# Side-chain changes in a minibinder against a Serpentinimonas hemolysin activation/secretion protein

The target is a hemolysin activation/secretion protein from Serpentinimonas, or possibly one domain of it.

Target sequence: MQKRYLMAALLGLSMIGFNAHAHGAPKAQHGGVVQVAADLGFELVARGAQAQIFVDDHGKPANVSQMTGQLTVLQGATRTQGALAPAGPNMLQANVQLAPGARAVATINRPNQPAITVRFVVK

Starting minibinder sequence: SEAERLIRRLRELLEALEAGEGGDEVWDEFYRLIEELPRRYNRPGDTKLQQTITDLYFRVDDAERRQ

In silico complex, binder last:
């Protein structure tokens, strides 16, 4: 079991969805870390003092104009948070710095839909 | 509520994992339930629940790294 969770943490996919019918691993398009949640792809990218999340809908840019959220980053013992807001056609941005090895949890809200929680380990 | 019961279960499982007392079934159940919690009950504006979920994720990551 520990091996499976370590493997899942490296890929960032929940083992709930890992079976004989598992989807192929998502590919990073912006040099970040990709995770799948709620049938969408989320790529977390470090950009200086900012963190960006690009949202992919089955290979196409997702419409993020109605999405909001929060990104919480843990680096060592330091915890920081920032609001996620649309900042590009398929990009959410928060004023939170990402360093290699940091752990991050994004909570993303959409109108009239369940909130999305996405877990990342920054490379 | 249903969410509160799920959170209590997650905390029990996590305490066992942190103590090194969890087997594969405990890890499996924890990861199954922690994915279910936000999917079923997390709502926009519920910052308390969002913080709880975030804290559970950070704690389980710490427990996993100690294995």
């Amino acid at each position: 079991m520990q091996k499976r969770y370590l493997m899942a943490a490296l890929l960032g996919l929940s083992m709930i969805g890992f079976n004989a019918h598992a989807h192929g691993a998502p590919k990073a398009q912006h040099g970040g870390v990709v995770q799948v949640a709620a049938d969408l792809g989320f790529e977390l990218v470090a950009r200086g003092a900012q963190a960006q999340i690009f949202v992919d809908d089955h290979g196409k840019p997702a419409n993020v104009s109605q999405m909001t959220g929060q990104l919480t980053v843990l680096q060592g013992a330091t915890r920081t948070q920032g609001a996620l807001a649309p900042a590009g056609p398929n990009m959410l941005q928060a004023n939170v710095q990402l360093a290699p090895g940091a752990r991050a949890v994004a909570t993303i809200n959409r109108p009239n839909q369940p909130a999305i929680t996405v877990r990342f380990v920054v490379k | 509520s249903e969410a509160e019961r799920l959170i209590r279960r997650l905390r029990e499982l996590l305490e066992a994992l942190e103590a090194g007392e969890g087997g594969d079934e405990v890890w499996d159940e924890f990861y199954r339930l922690i994915e279910e919690l936000p999917r079923r009950y997390n709502r926009p504006g519920d910052t308390k629940l969002q913080q709880t979920i975030t804290d559970l994720y950070f704690r389980v990551d710490d427990a996993e790294r100690r294995q």

All structures and binding outcomes described here are computational predictions, and none is an experimental measurement.

## D24->P

The D24->P change, in the binder's second helix, is predicted neither to help nor to hurt binding. The model cannot place the binder reliably on the target with either residue, so there are no contacts to interpret. The starting design remains the current lead.

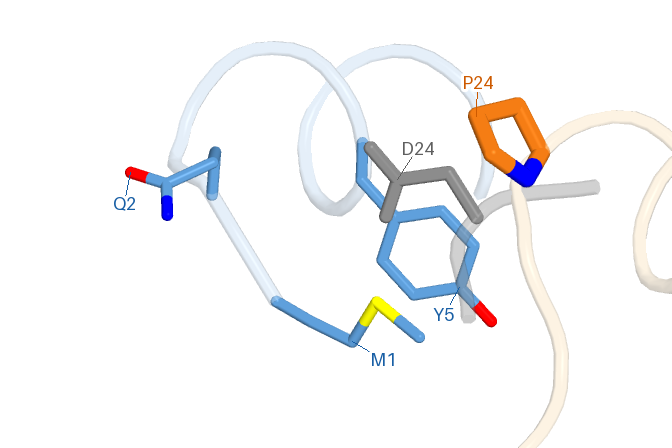
D24->P is shown near target M1, Q2 and Y5, with the old side chain gray, the new one orange and target residues blue. Each close-up shows one of several predicted models, with close polar atoms joined by dashes; a bond that most other predictions lack is treated as absent in the text.

## D28->E

With D28->E, also in helix 2, binding is expected to stay level with the current lead. Glutamate keeps the negative charge and extends it by a methylene group, but the binder's placement is as uncertain as before. D28 stays.

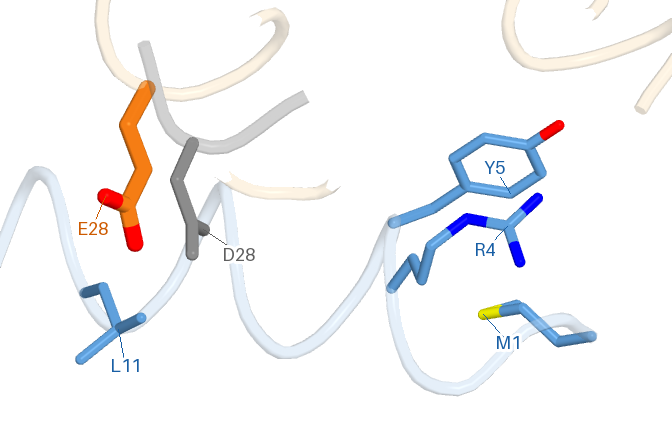
D28->E is shown with target M1, R4, Y5 and L11.

## P38->K

For the P38->K variant, predicted binding improves. The binder now takes up a defined position, with K38 of helix 2 resting against T117 on a target strand. Proline lacks the backbone NH that helical hydrogen bonding uses, whereas lysine suits a helix and has a long aliphatic stem that can lie against threonine. Either the backbone change or the new contact could account for the gain. This variant becomes the current lead.

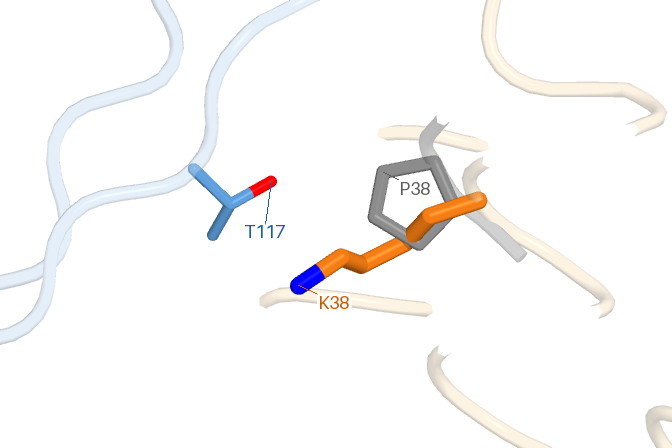
P38->K is shown with target T117.

## Y57->V

The verdict on Y57->V, in binder helix 3, is that predicted binding is essentially unaffected. Tyrosine lies against target T117 and R119. The smaller valine keeps R119 and trades T117 for V105, while binder F58 gains a contact with target A104. The new packing plausibly offsets the old, which suggests that an aromatic ring is not essential here. The current lead keeps Y57.

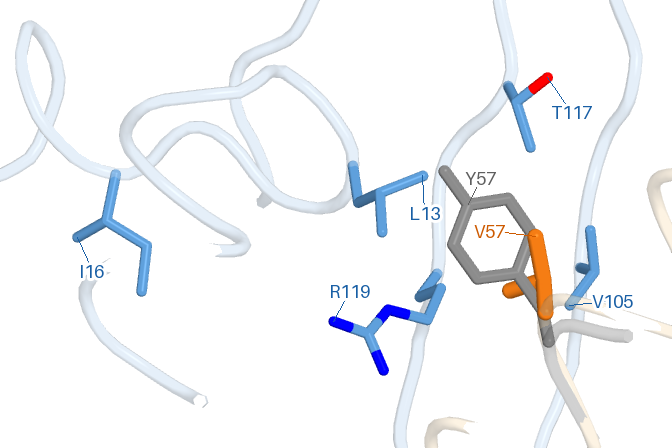
Y57->V is shown with target L13, I16, V105, T117 and R119.

## Y57->W

At the same position, Y57->W is predicted to hurt binding severely. Where tyrosine sits against target T117 and R119, tryptophan leaves the model unable to dock the binder with confidence. Since valine is tolerated, a size limit is a reasonable inference: the fused indole ring may be too broad to fit against these strand residues. The change is discarded.

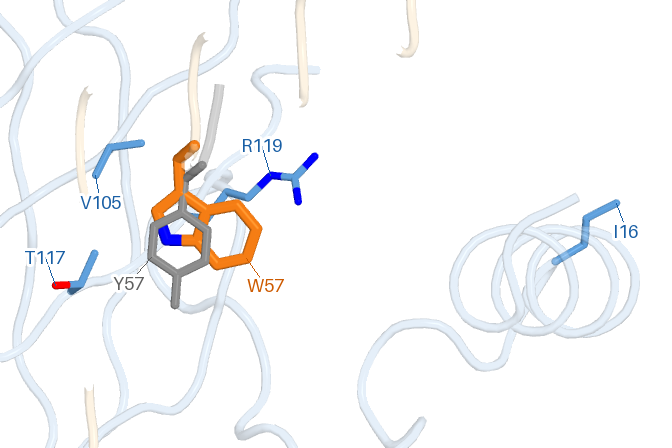
Y57->W is shown with target I16, V105, T117 and R119.

## E64->L

With E64->L, near the end of helix 3, binding is expected to fall far below that of the current lead. E64 only grazes target R119, yet with leucine the complex has no dependable arrangement. Leucine removes a negative charge near an arginine and puts a hydrophobic group in its place, but so faint a contact does not explain so large a loss. E64 is retained.

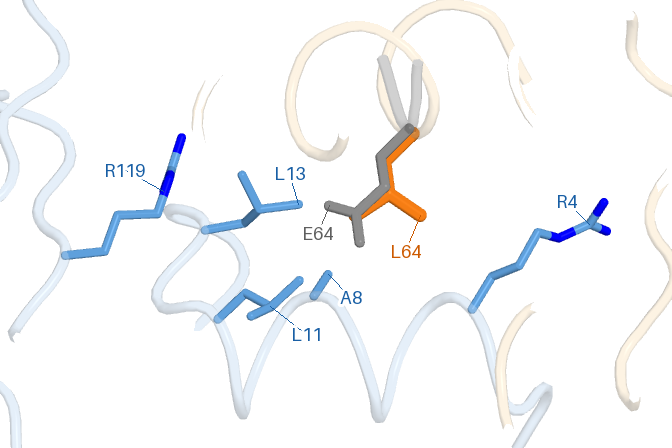
E64->L is shown with target R4, A8, L11, L13 and R119.

## D61->N

For the D61->N variant, predicted binding deteriorates sharply. D61, in helix 3, lies against the target strand residue R103 and forms a salt bridge with it. With asparagine, the binder's position becomes uncertain. The two side chains are nearly identical in size and shape, so the comparison points to the negative charge as what matters opposite R103. D61 stays.

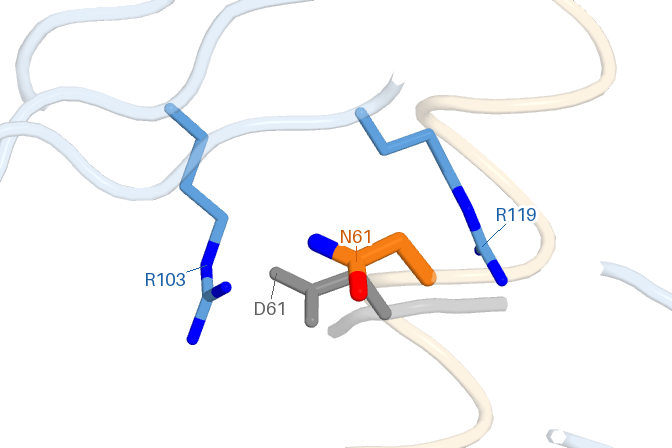
D61->N is shown with target R103 and R119.

## N42->E

The result for N42->E, at the end of helix 2, is little change in predicted binding. N42 touches A115 in a target loop, and their backbones share a hydrogen bond. Glutamate keeps the touch but loses that bond, while binder K38 gains a hydrogen bond to target T117. The loss and the gain may roughly cancel, and the change is not carried forward.

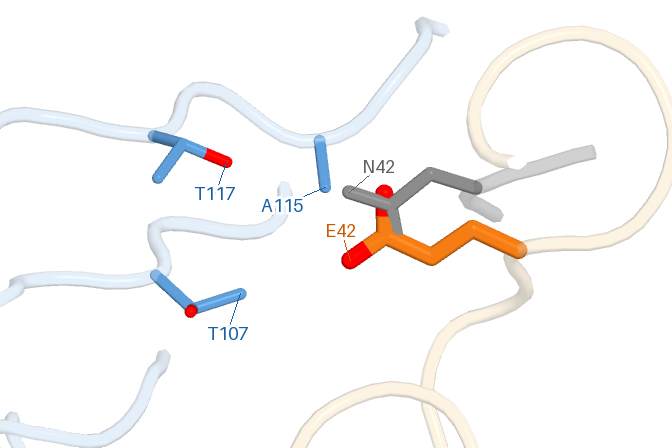
N42->E is shown with target T107, A115 and T117.

## E64->P

The E64->P change is predicted to leave binding about where it is. The binder shifts on the target, and position 64 gives up its faint contact with R119. Binder R65 also ceases to sit close to target R103, which may relieve repulsion between their positive charges. Proline removes the acid just as leucine does, so charge loss alone cannot account for the leucine result. The current lead keeps E64.

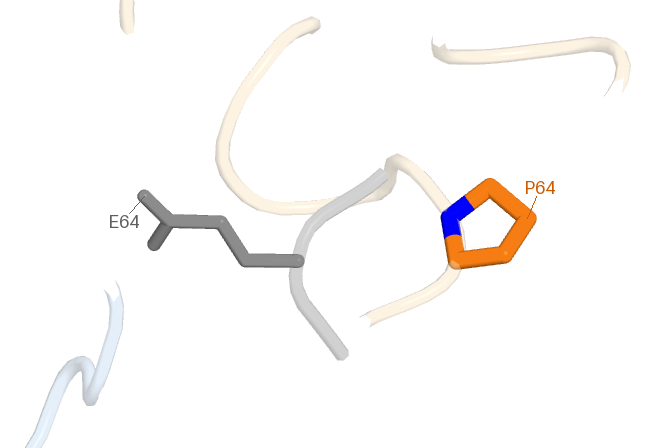
E64->P is shown with the old binder laid onto the new pose, and no target residue is close enough to be drawn.

## R43->M

With R43->M, in the binder loop between helices 2 and 3, binding is expected to rise above that of the current lead. Arginine merely brushes target P114, whereas methionine settles along the target loop at N112, Q113 and P114. A flexible, uncharged side chain can cover a proline ring and the neighboring residues without the cost of stripping water from a charged group, which probably underlies the gain. M43 joins K38 in the current lead.

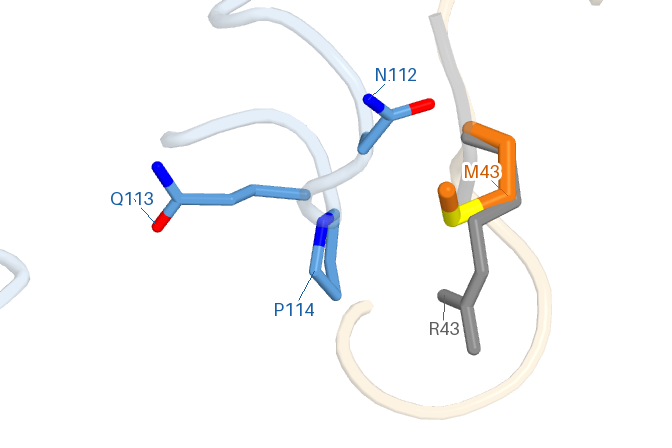
R43->M is shown with target N112, Q113 and P114.

## N42->G

For the N42->G variant, predicted binding improves. The backbone hydrogen bond to target A115 is present before and after, so it does not need the asparagine side chain. No new contact explains the gain. Glycine can adopt backbone angles that strain other residues, and it may ease the turn out of helix 2 that presents M43 to the target. The current lead now carries K38, G42 and M43.

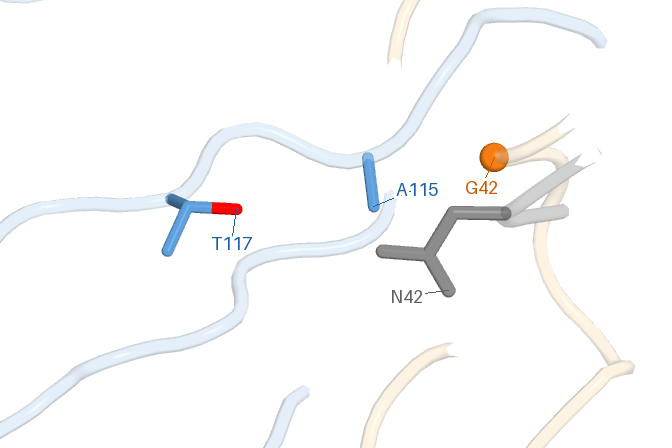
N42->G is shown with target A115 and T117.

## D24->P in a new background

The verdict on D24->P, now applied to a binder with a defined position, is again that predicted binding is about the same. D24 lightly touches R4 in a target helix, and proline makes no lasting contact with the target. Giving up this marginal pairing of opposite charges appears to cost little. D24 is kept.

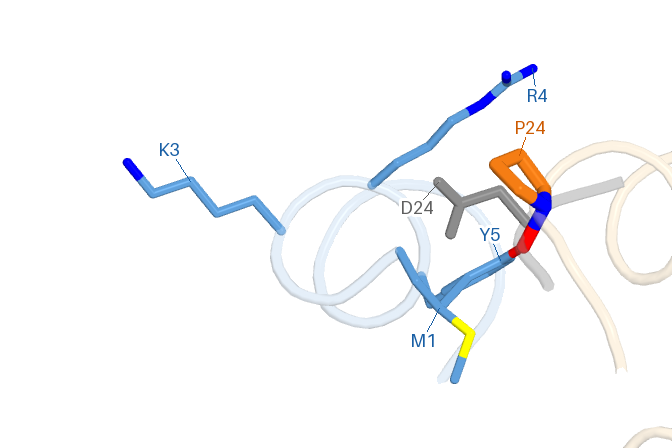
D24->P is shown with target M1, K3, R4 and Y5.

## Q50->L

The Q50->L change, in helix 3, is predicted to hurt binding greatly. Glutamine lies against target T107 and forms a hydrogen bond with N109 on the same strand. Leucine keeps the T107 contact and adds one with A115, but its hydrocarbon side chain cannot hydrogen-bond. The extra packing apparently fails to make up for depriving N109 of its polar partner. Q50 stays.

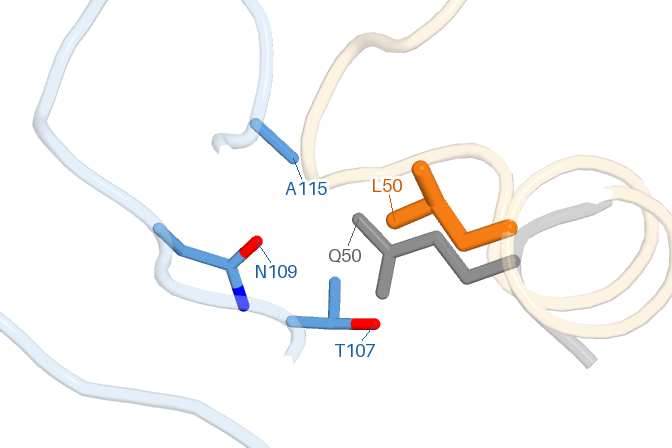
Q50->L is shown with target T107, N109 and A115.

## G42->M

With G42->M, binding is expected to drop far below that of the current lead. Methionine touches target A115, but the backbone hydrogen bond to that residue disappears, and binder M43 loses its hold on target N112, Q113 and P114. A long side chain here seems to disturb the way the turn meets the target loop. Glutamate also loses the hydrogen bond, and may escape a penalty because it gains another through K38 and has no M43 packing to disrupt. G42 is retained.

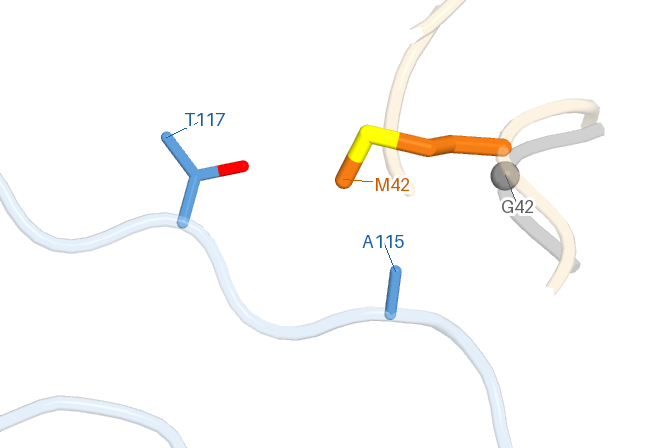
G42->M is shown with target A115 and T117.

## D62->L

For the D62->L variant, in helix 3, predicted binding improves. Aspartate forms a salt bridge with target R103, while leucine has no persistent contact with the target, so the contacts do not explain the gain. One possibility is that leucine, which favors helices more than aspartate does, steadies helix 3 while neighboring D61 satisfies R103. L62 is added to the current lead.

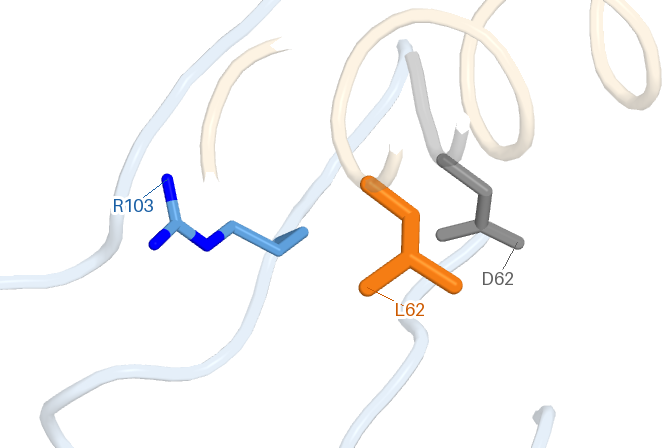
D62->L is shown with target R103.

## Q50->L in a new background

The result for Q50->L, with L62 now present, is once more much poorer predicted binding. Glutamine still rests on target T107 and hydrogen-bonds to N109, and this time leucine leaves the binder without a reliable placement. A large loss in both backgrounds strengthens the inference that this site needs a polar group. Q50 stays.

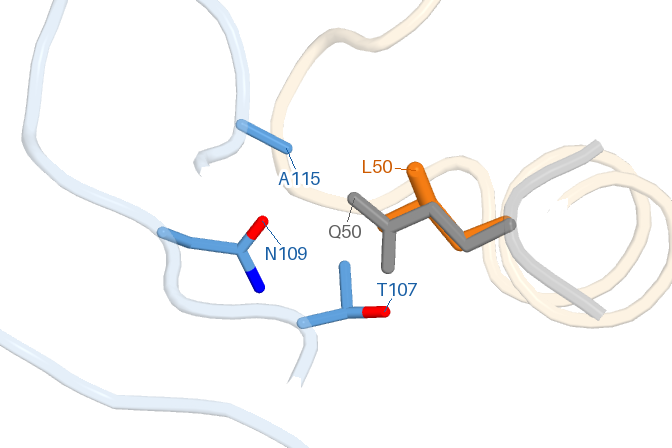
Q50->L in the L62 background is shown with target T107, N109 and A115.

## Y31->R

The Y31->R change, in helix 2, is predicted to weaken binding substantially. Tyrosine forms a hydrogen bond with target R119, whereas arginine loses it and makes only glancing contact with target S14. A tyrosine hydroxyl can accept a hydrogen bond from R119. An arginine side chain is a donor and carries the same charge as R119, so it is likely to be repelled. Y31 is kept.

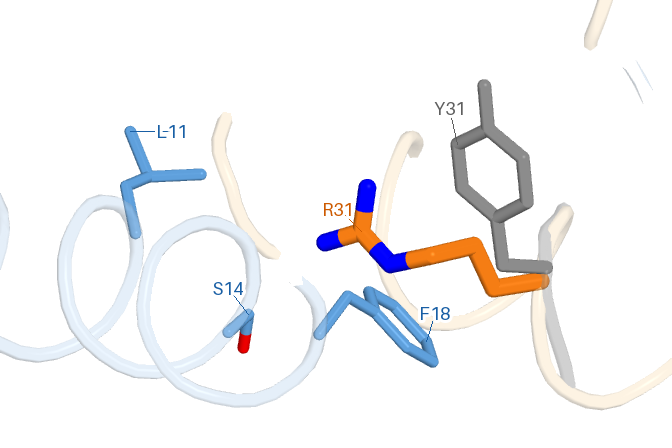
Y31->R is shown with target L11, S14 and F18, with the old binder laid onto the new pose.

## What the predictions favor for this target

The best design combines P38->K, N42->G, R43->M and D62->L. Its predicted binding is far better than that of the starting design, and its interface is modelled with confidence.

Final sequence: SEAERLIRRLRELLEALEAGEGGDEVWDEFYRLIEELKRRYGMPGDTKLQQTITDLYFRVDLAERRQ

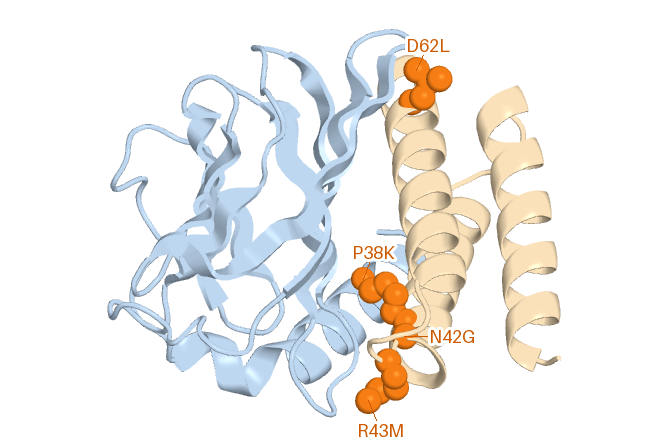
The whole final complex is shown with the target pale blue, the binder pale orange and the side chains that differ from the start as orange spheres.

The predictions favor a binder that lays helix 3 across the target's strands and meets their arginines with acids or hydrogen-bond acceptors. The clearest needs are a negative charge at binder position 61 for target R103, an acceptor such as Y31 for R119, and a polar side chain such as Q50 for N109. In the final model, binder D55 and E64 also form salt bridges with target R79 and R119, though D55 is untested and position 64 tolerates proline. The pairing of binder D24 with target R4 appears dispensable.

Packing accompanies these polar contacts. Binder F58 lies against target T72, L74, R79, R103 and V105, and T54 against T72 and V105, although neither position is varied. Position 57 accepts tyrosine or valine, and position 38 does better with lysine, against target T117, than with proline. At the target loop from N112 to A115, the predictions favor glycine at 42, with its backbone bonded to A115, followed by a flexible nonpolar residue such as M43.

The changes to avoid are neutralizing D61, placing a positive charge at 31, putting leucine at 50 or 64, and adding the bulk of tryptophan at 57 or methionine at 42. A contact's presence alone is a poor guide to its worth: D61 and D62 each form a salt bridge with target R103, yet predicted binding falls sharply with asparagine at 61 and rises with leucine at 62.